Q: The target is the bacterial 3-hydroxyacyl-[acyl-carrier-protein] dehydratase FabZ: MNREALKRIMPHREPMLLLDEAVVVNETTAHATVRLRGDEFFLQGHFPGNPVLPGVIQCEMMAQACAVLLGEGGKKIPYFTGIREAKFRAPIRPGDLLKIEAVLTRTRAPFYFAKAQIRVANRLAAEAEISFALMEDT

The starting nanobody, numbered sequentially along its chain, is: QWQLVESGGGLVQAGGSLRLSCTASGFIFTTYWMGWYRQTAGNEREWVAFIDGHGIPLYADSVKGRFTISRDNAKNTVYLQMNSLKPEDTAVYYCAAYSTDDETLSWGQGTPVTVSS

The two are predicted to dock like this:
Amino acid sequence: MNREALKRIMPHREPMLLLDEAVVVNETTAHATVRLRGDEFFLQGHFPGNPVLPGVIQCEMMAQACAVLLGEGGKKIPYFTGIREAKFRAPIRPGDLLKIEAVLTRTRAPFYFAKAQIRVANRLAAEAEISFALMEDT
Amino acid sequence: QWQLVESGGGLVQAGGSLRLSCTASGFIFTTYWMGWYRQTAGNEREWVAFIDGHGIPLYADSVKGRFTISRDNAKNTVYLQMNSLKPEDTAVYYCAAYSTDDETLSWGQGTPVTVSS
């Protein structure tokens, strides 16, 4: 799934649709990719002359990978209920290709729980435990 | 440690209304998502509505537009206003508290609701 296909299963839009591609591996697992270009809004000022992907944006990327598994025509809005045990193990910089894995670990509707990781060049750069609720209404 | 005490269940005719209440004791109410599940015989509990600590509600599709959840943080109480009730709404309704800190649900004892046709 490219960005246009992701818009059909997720409510996220530019500039907050952060995933470039994703695939559903099975009922509990999704893989996604992001090529960090350097011109993204969240790199402007973070930091001048030393762009580094903000940790909170890494958490959002991981959460969007979780949302790929639960995409039902983009009608549902994922709402964070928690981010736990977030670890940022290596800086991520422009030019990096991010490989994201999200695994649903528990479902208790309306609450969903997942573990997610970001790898760059097969090295673990970030990981977190994510919980969220899927909202049906605006 | 804590208790969730439901009230307001009973028998009502289709098209009627009920208001459920749940009072919580022994904790800091505002840090919890409060809500309701329901259970029919032979089925798993299904979620009905939740409201976060800031008062933002969410609803299951089956009740959207008919049920309204609200909370009174000063009284440690959550309410479920159930309007336009249908026989399919017949269930035991459970108050639930979801802790984002440990990602667990706590349950009340349940209050039965019967909607007659």

A: All structures and binding outcomes here are computed predictions, not measurements.

Q: Round 1 makes D52V, L58I and L105D in the nanobody. Does this variant outperform the starting design at binding?

A: No, it is predicted to underperform. Originally, binder Leu58 rests against target Pro110 and Met135, binder Leu105 against target Arg108, and binder Asp52 just grazes target Tyr79. The variant cannot be placed reliably on FabZ, so its contacts cannot tell us which replacement is responsible.

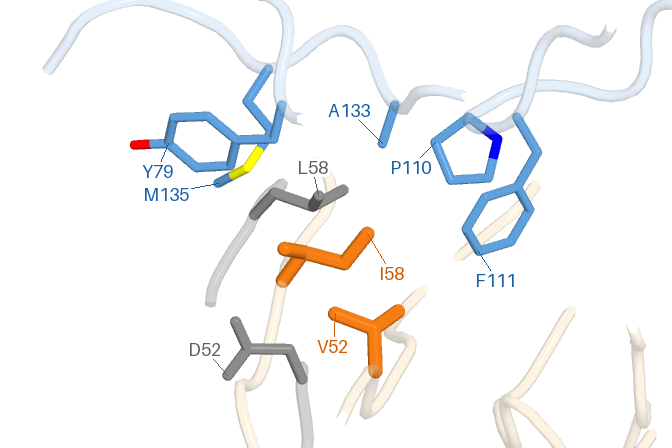
L58I and D52V near target Tyr79, Pro110 and Met135, with old side chains gray, new ones orange and target residues blue. In every panel, a dashed line is a polar contact in that particular model; the discussion ignores those that don't recur across predictions.

Q: Is round 2, W33V with D52M, likely to gain or lose affinity?

A: It is likely to lose affinity. Binder Trp33 in CDR1 spans target Tyr79, Thr81, Phe111 and Ala133, while the small valine reaches only Phe111. Binder Met52 now leans on target Tyr79, but apparently cannot make up for the missing ring.

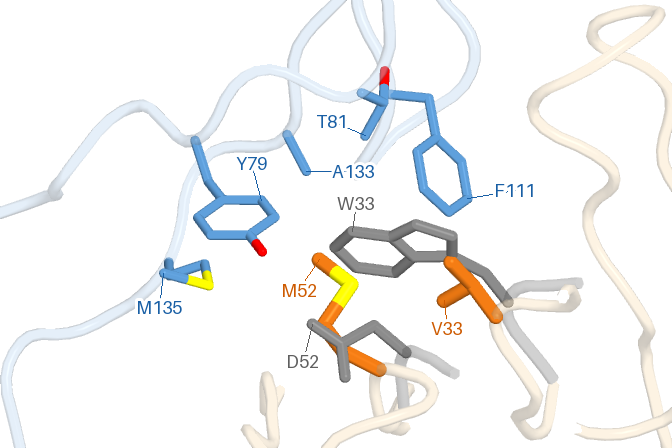
W33V and D52M beside target Tyr79, Thr81, Phe111 and Ala133.

Q: Do E103R and L105F damage binding in round 3?

A: They don't; predicted binding is stable. Binder Glu103 in CDR3 forms a salt bridge with target Arg84 and a hydrogen bond with target Ser131. Arginine gives those up and brings a like charge near Arg84. Meanwhile, binder Phe105 reaches beyond target Arg108 to Arg106 and Phe111, so a gain may be offsetting a loss. The starting design stays.

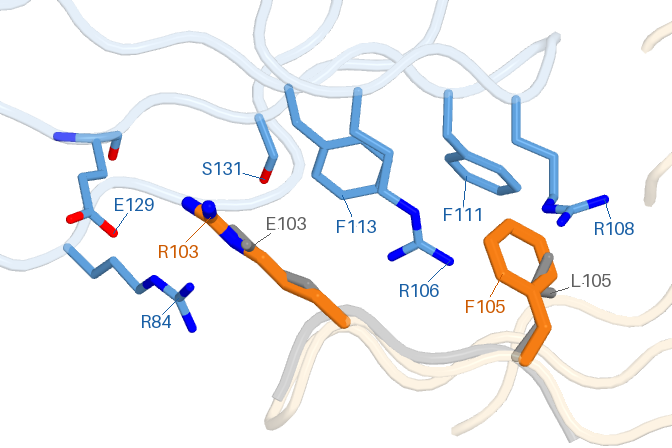
E103R and L105F with target Arg84, Arg106, Arg108 and Phe111.

Q: Round 4 brings Y98F, T100V and D101E. Does it outperform the best design so far?

A: No, they are predicted to perform alike, so nothing is adopted. Binder Phe98 keeps tyrosine's contacts with target Phe111 and Phe113 and adds Thr81, which binder position 100 now only brushes. Binder position 101 goes from grazing target Arg84 to having no lasting contact. The tyrosine hydroxyl seems dispensable here.

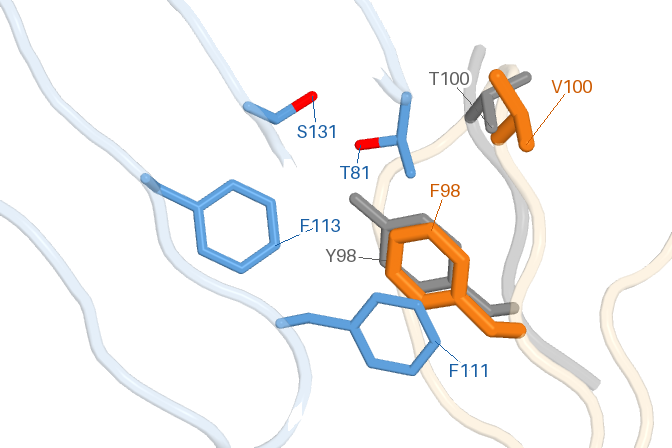
Y98F and T100V near target Thr81, Phe111 and Phe113.

Q: Should affinity rise or fall with F50R and T100A in round 5?

A: It is expected to fall sharply. Binder Phe50 in CDR2 lies against target Pro110 and Phe111, and binder Thr100 against target Thr81. Burying arginine on a nonpolar patch is plausibly costly, but the variant has no dependable modelled position, and neither replacement is tested alone.

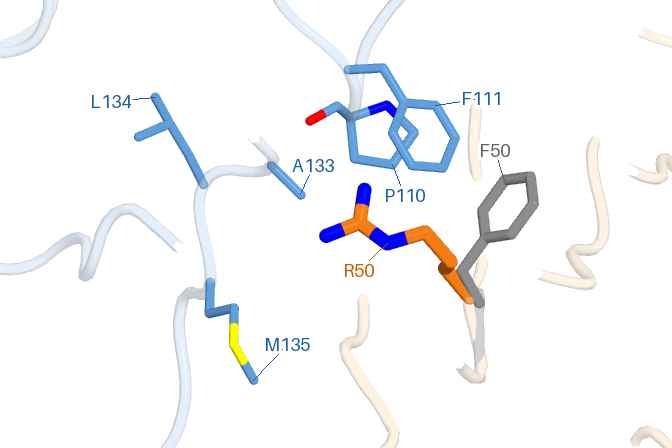
F50R, laid onto the earlier design's pose, near target Pro110, Phe111 and Met135.

Q: In round 6, do F50W and E103N harm binding?

A: They do; predicted binding suffers. Tryptophan may crowd target Pro110 and Phe111 where phenylalanine fits, and neutral asparagine cannot keep the salt bridge to target Arg84. Both ideas are conjecture, since the variant's placement is uncertain.

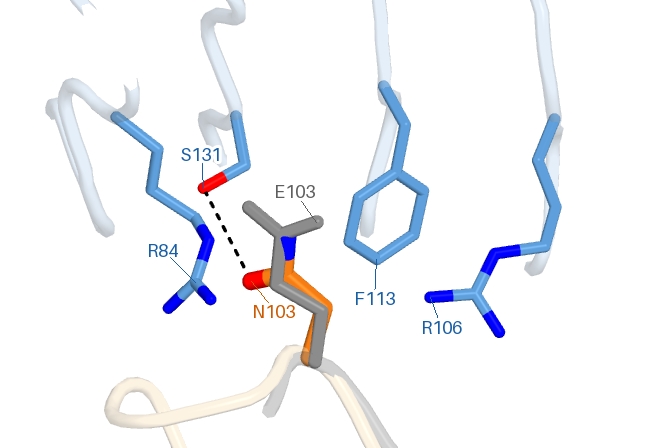
E103N with target Arg84, Arg106, Phe113 and Ser131.

Q: Does round 7, with W33M, D52W and Y98V, bind better than the best design so far?

A: No, it is predicted to bind less well. Binder Met33 and Val98 hold on to target Phe111 only, giving up the old rings' reach to Ala133 and Phe113. Binder Glu103 also loses its hydrogen bond to target Ser131. Binder Trp52 covers target Tyr79 and Thr81, but a ring there seems insufficient compensation.

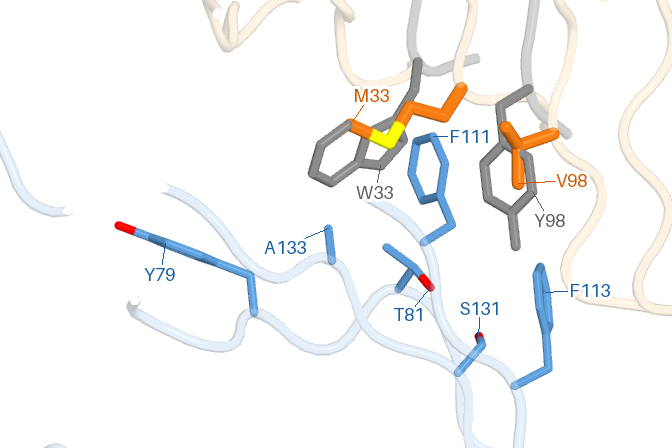
W33M and Y98V beside target Tyr79, Phe111, Phe113 and Ala133.

Q: Round 8 combines F50L, T100Y and L105Q. Is it likely to gain or lose affinity?

A: It is likely to lose a great deal. The replaced side chains touch target Pro110, Phe111, Thr81 and Arg108, and no trustworthy arrangement emerges to show what follows. Binder Phe50 has now been replaced in several weaker variants, which suggests it matters without isolating it.

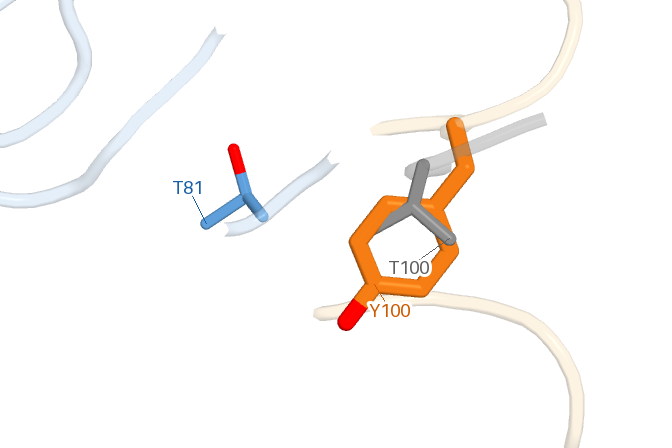
T100Y next to target Thr81.

Q: Do W33F, L58M and T100E damage binding in round 9?

A: They don't; modelled binding holds steady. Binder Phe33 retains target Thr81 and Phe111, though not Tyr79 or Ala133, so a smaller aromatic ring may suffice. Binder Met58 still meets target Pro110 and Met135, and binder Glu100 still meets target Thr81. The starting design remains the best so far.

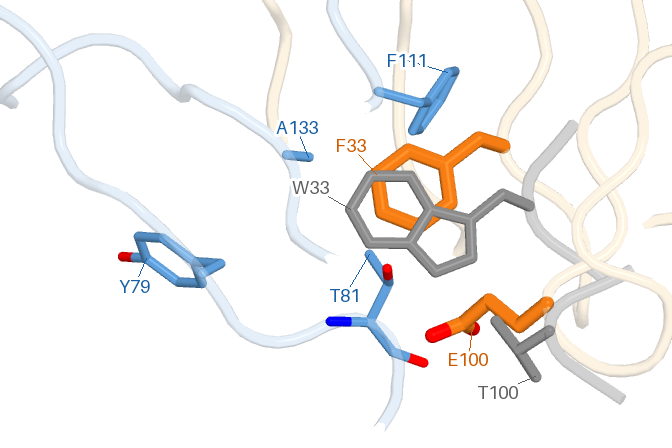
W33F and T100E with target Tyr79, Thr81, Phe111 and Ala133.

Q: Round 10 is E103W alone. Does it outperform the best design so far?

A: Yes, it is predicted to outperform, and E103W is carried forward. Binder Trp103 forfeits the salt bridge but keeps packing against target Arg84 and Phe113, along with the hydrogen bond to Ser131 and the backbone hydrogen bond to Arg106. It also spreads over target Gly82, Ile83, Glu129 and Ile130, while binder Tyr98 gains packing and a hydrogen bond with target Thr81. Covering these strands with a broad ring appears worth more than pairing charges.

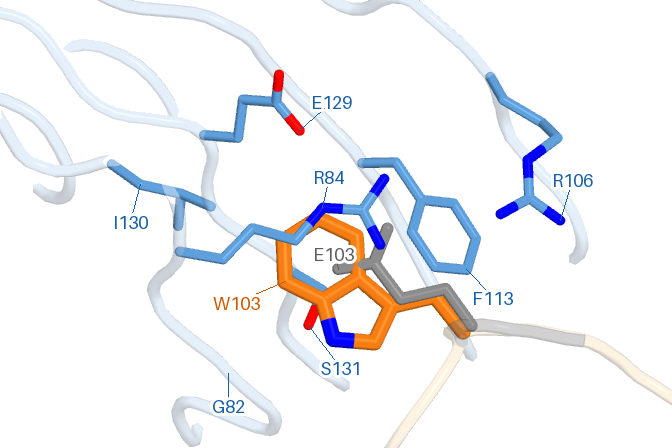
E103W among target Gly82, Arg84, Phe113, Glu129 and Ser131.

Q: Is Y59L in round 11 likely to raise or lower affinity?

A: Likely neither; predicted affinity holds, and the replacement is not kept. Binder Tyr59 only skims target Glu136 and leucine makes no persistent contact, so there seems little to lose.

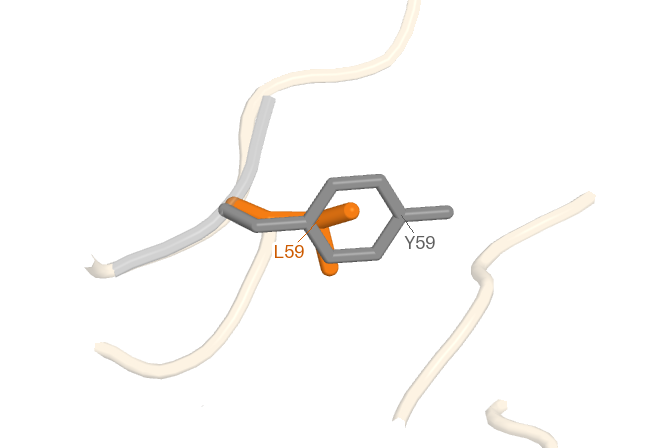
Y59L, with no target residue close enough to be drawn.

Q: Does round 12, with Y98V, T100D and D102S, hurt binding?

A: It does; predicted binding suffers badly. Beforehand, binder Tyr98 engages target Thr81, Phe111 and Phe113, binder Thr100 touches target Thr81, and binder Asp102 scarcely reaches target Arg84. Losing the ring at 98 is a reasonable suspect, as in round 7, but no reliable complex is available to confirm it.

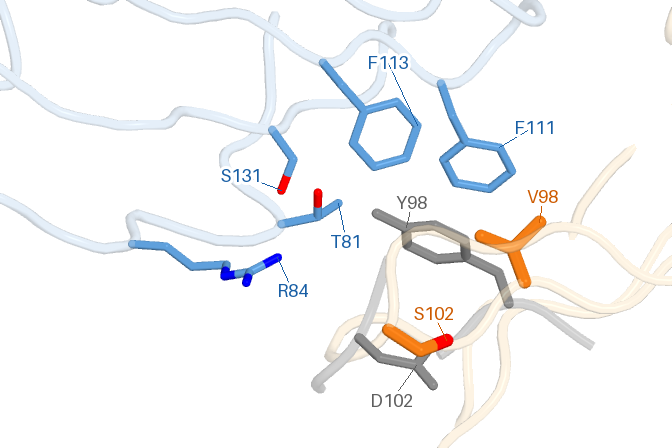
Y98V and D102S near target Thr81, Arg84, Phe111 and Phe113.

Q: Round 13 pairs D101R with W103Q. Does it beat the best design so far?

A: No, it is predicted to underperform. Binder Gln103 keeps target Arg84, Phe113 and Arg106, but loses tryptophan's wider strand coverage and its hydrogen bond to Ser131. The bond from binder Tyr98 to target Thr81 also disappears. Binder Arg101 adds a backbone hydrogen bond to target Arg84, apparently too little in return.

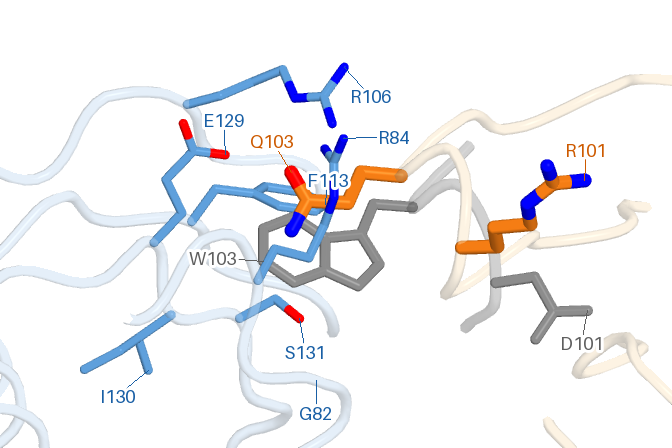
W103Q and D101R with target Gly82, Arg84, Phe113 and Ser131.

Q: Is Y98H in round 14 likely to gain or lose affinity?

A: It is likely to lose affinity. Binder His98 still touches target Phe111 and Phe113, but neither packs against nor hydrogen bonds to Thr81. Its smaller, more polar ring is probably a poorer partner for those phenylalanines than tyrosine or phenylalanine is.

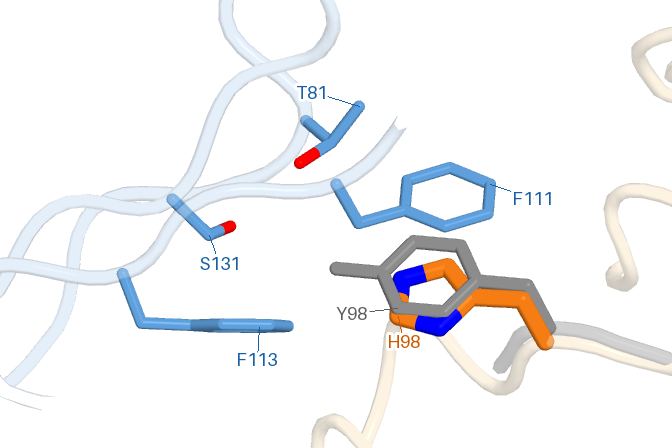
Y98H beside target Thr81, Phe111 and Phe113.

Q: Do L58T and Y59F damage binding in round 15?

A: They don't; predicted binding improves, and both join E103W. Binder Thr58 preserves leucine's contacts with target Pro110 and Met135 and adds a hydrogen bond to the backbone of Leu134. Binder position 59, formerly peripheral, now makes backbone hydrogen bonds to target Lys76 and Glu136, and binder Asp61 no longer sits near the like charge of target Glu136. Compact, polar threonine may let this stretch settle closer, though the credit cannot be divided.

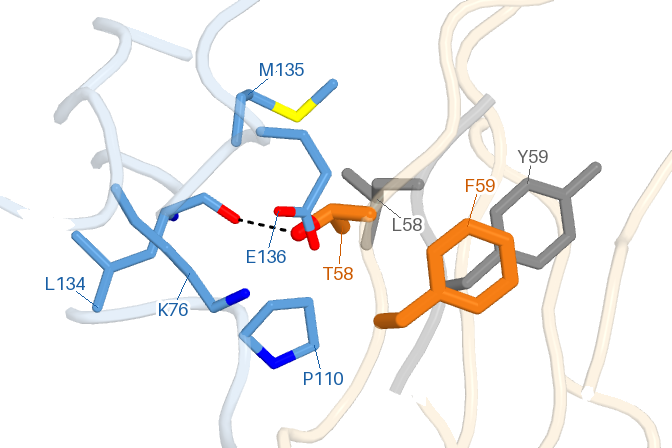
L58T and Y59F with target Lys76, Pro110, Leu134, Met135 and Glu136.

Q: Round 16 makes Y98F, T100V and L105F. Does it outperform the best design so far?

A: Yes, it is predicted to outperform, and all three are kept. Binder Phe105 adds target Arg106 to leucine's contacts with Arg108 and Phe111, and aromatic faces generally pair well with arginine. Binder Phe98 stays on target Phe111 and Phe113 but leaves Thr81, which binder position 100 hardly touches before or after. The contacts point toward Phe105, but no variant isolates it, and these replacements brought no net gain in the combinations of rounds 3 and 4.

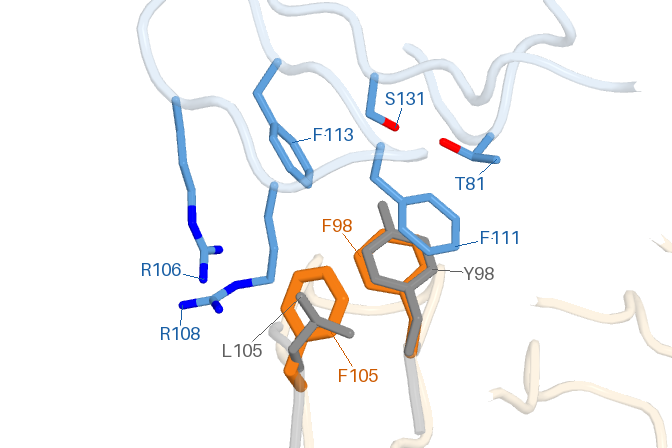
Y98F and L105F near target Arg106, Arg108, Phe111 and Phe113.

Q: Which design is best overall?

A: The one carrying L58T, Y59F, Y98F, T100V, E103W and L105F. Its interface is modelled with confidence, and it is predicted to bind far better than the start: QWQLVESGGGLVQAGGSLRLSCTASGFIFTTYWMGWYRQTAGNEREWVAFIDGHGIPTFADSVKGRFTISRDNAKNTVYLQMNSLKPEDTAVYYCAAFSVDDWTFSWGQGTPVTVSS

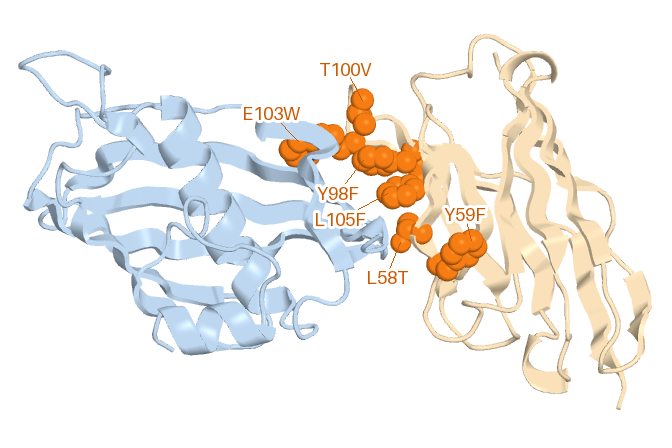
The whole final complex, with the target pale blue, the binder pale orange and side chains that differ from the start as orange spheres.

Q: What does this target want from a binder?

A: The predictions favor aromatic coverage of the target strands around Phe111 and Phe113 and the loop at Ala109 and Pro110. The clearest evidence is for tryptophan at binder position 103, which does better than a glutamate salt bridge. They also favor phenylalanine or tyrosine at binder position 98 and, judging from combined replacements, tryptophan or phenylalanine at 33 and phenylalanine at 50 and 105. Binder framework residues Tyr37 and Trp47 hold the target loop, though neither is varied.

Along target Leu134 to Glu136, the predictions favor hydrogen bonds involving the backbone, seen with binder Thr58 and Phe59 together. In the final design, binder Lys64 also forms a salt bridge with target Glu136, despite lying near target Lys76.

On the binder, they argue against histidine at 98 and, less directly, against nonaromatic side chains at 33 or 98, replacing Phe50, shrinking Trp103, or polar side chains at 105. Even beside the target's arginines, the best predicted design relies on broad rings rather than opposite charges.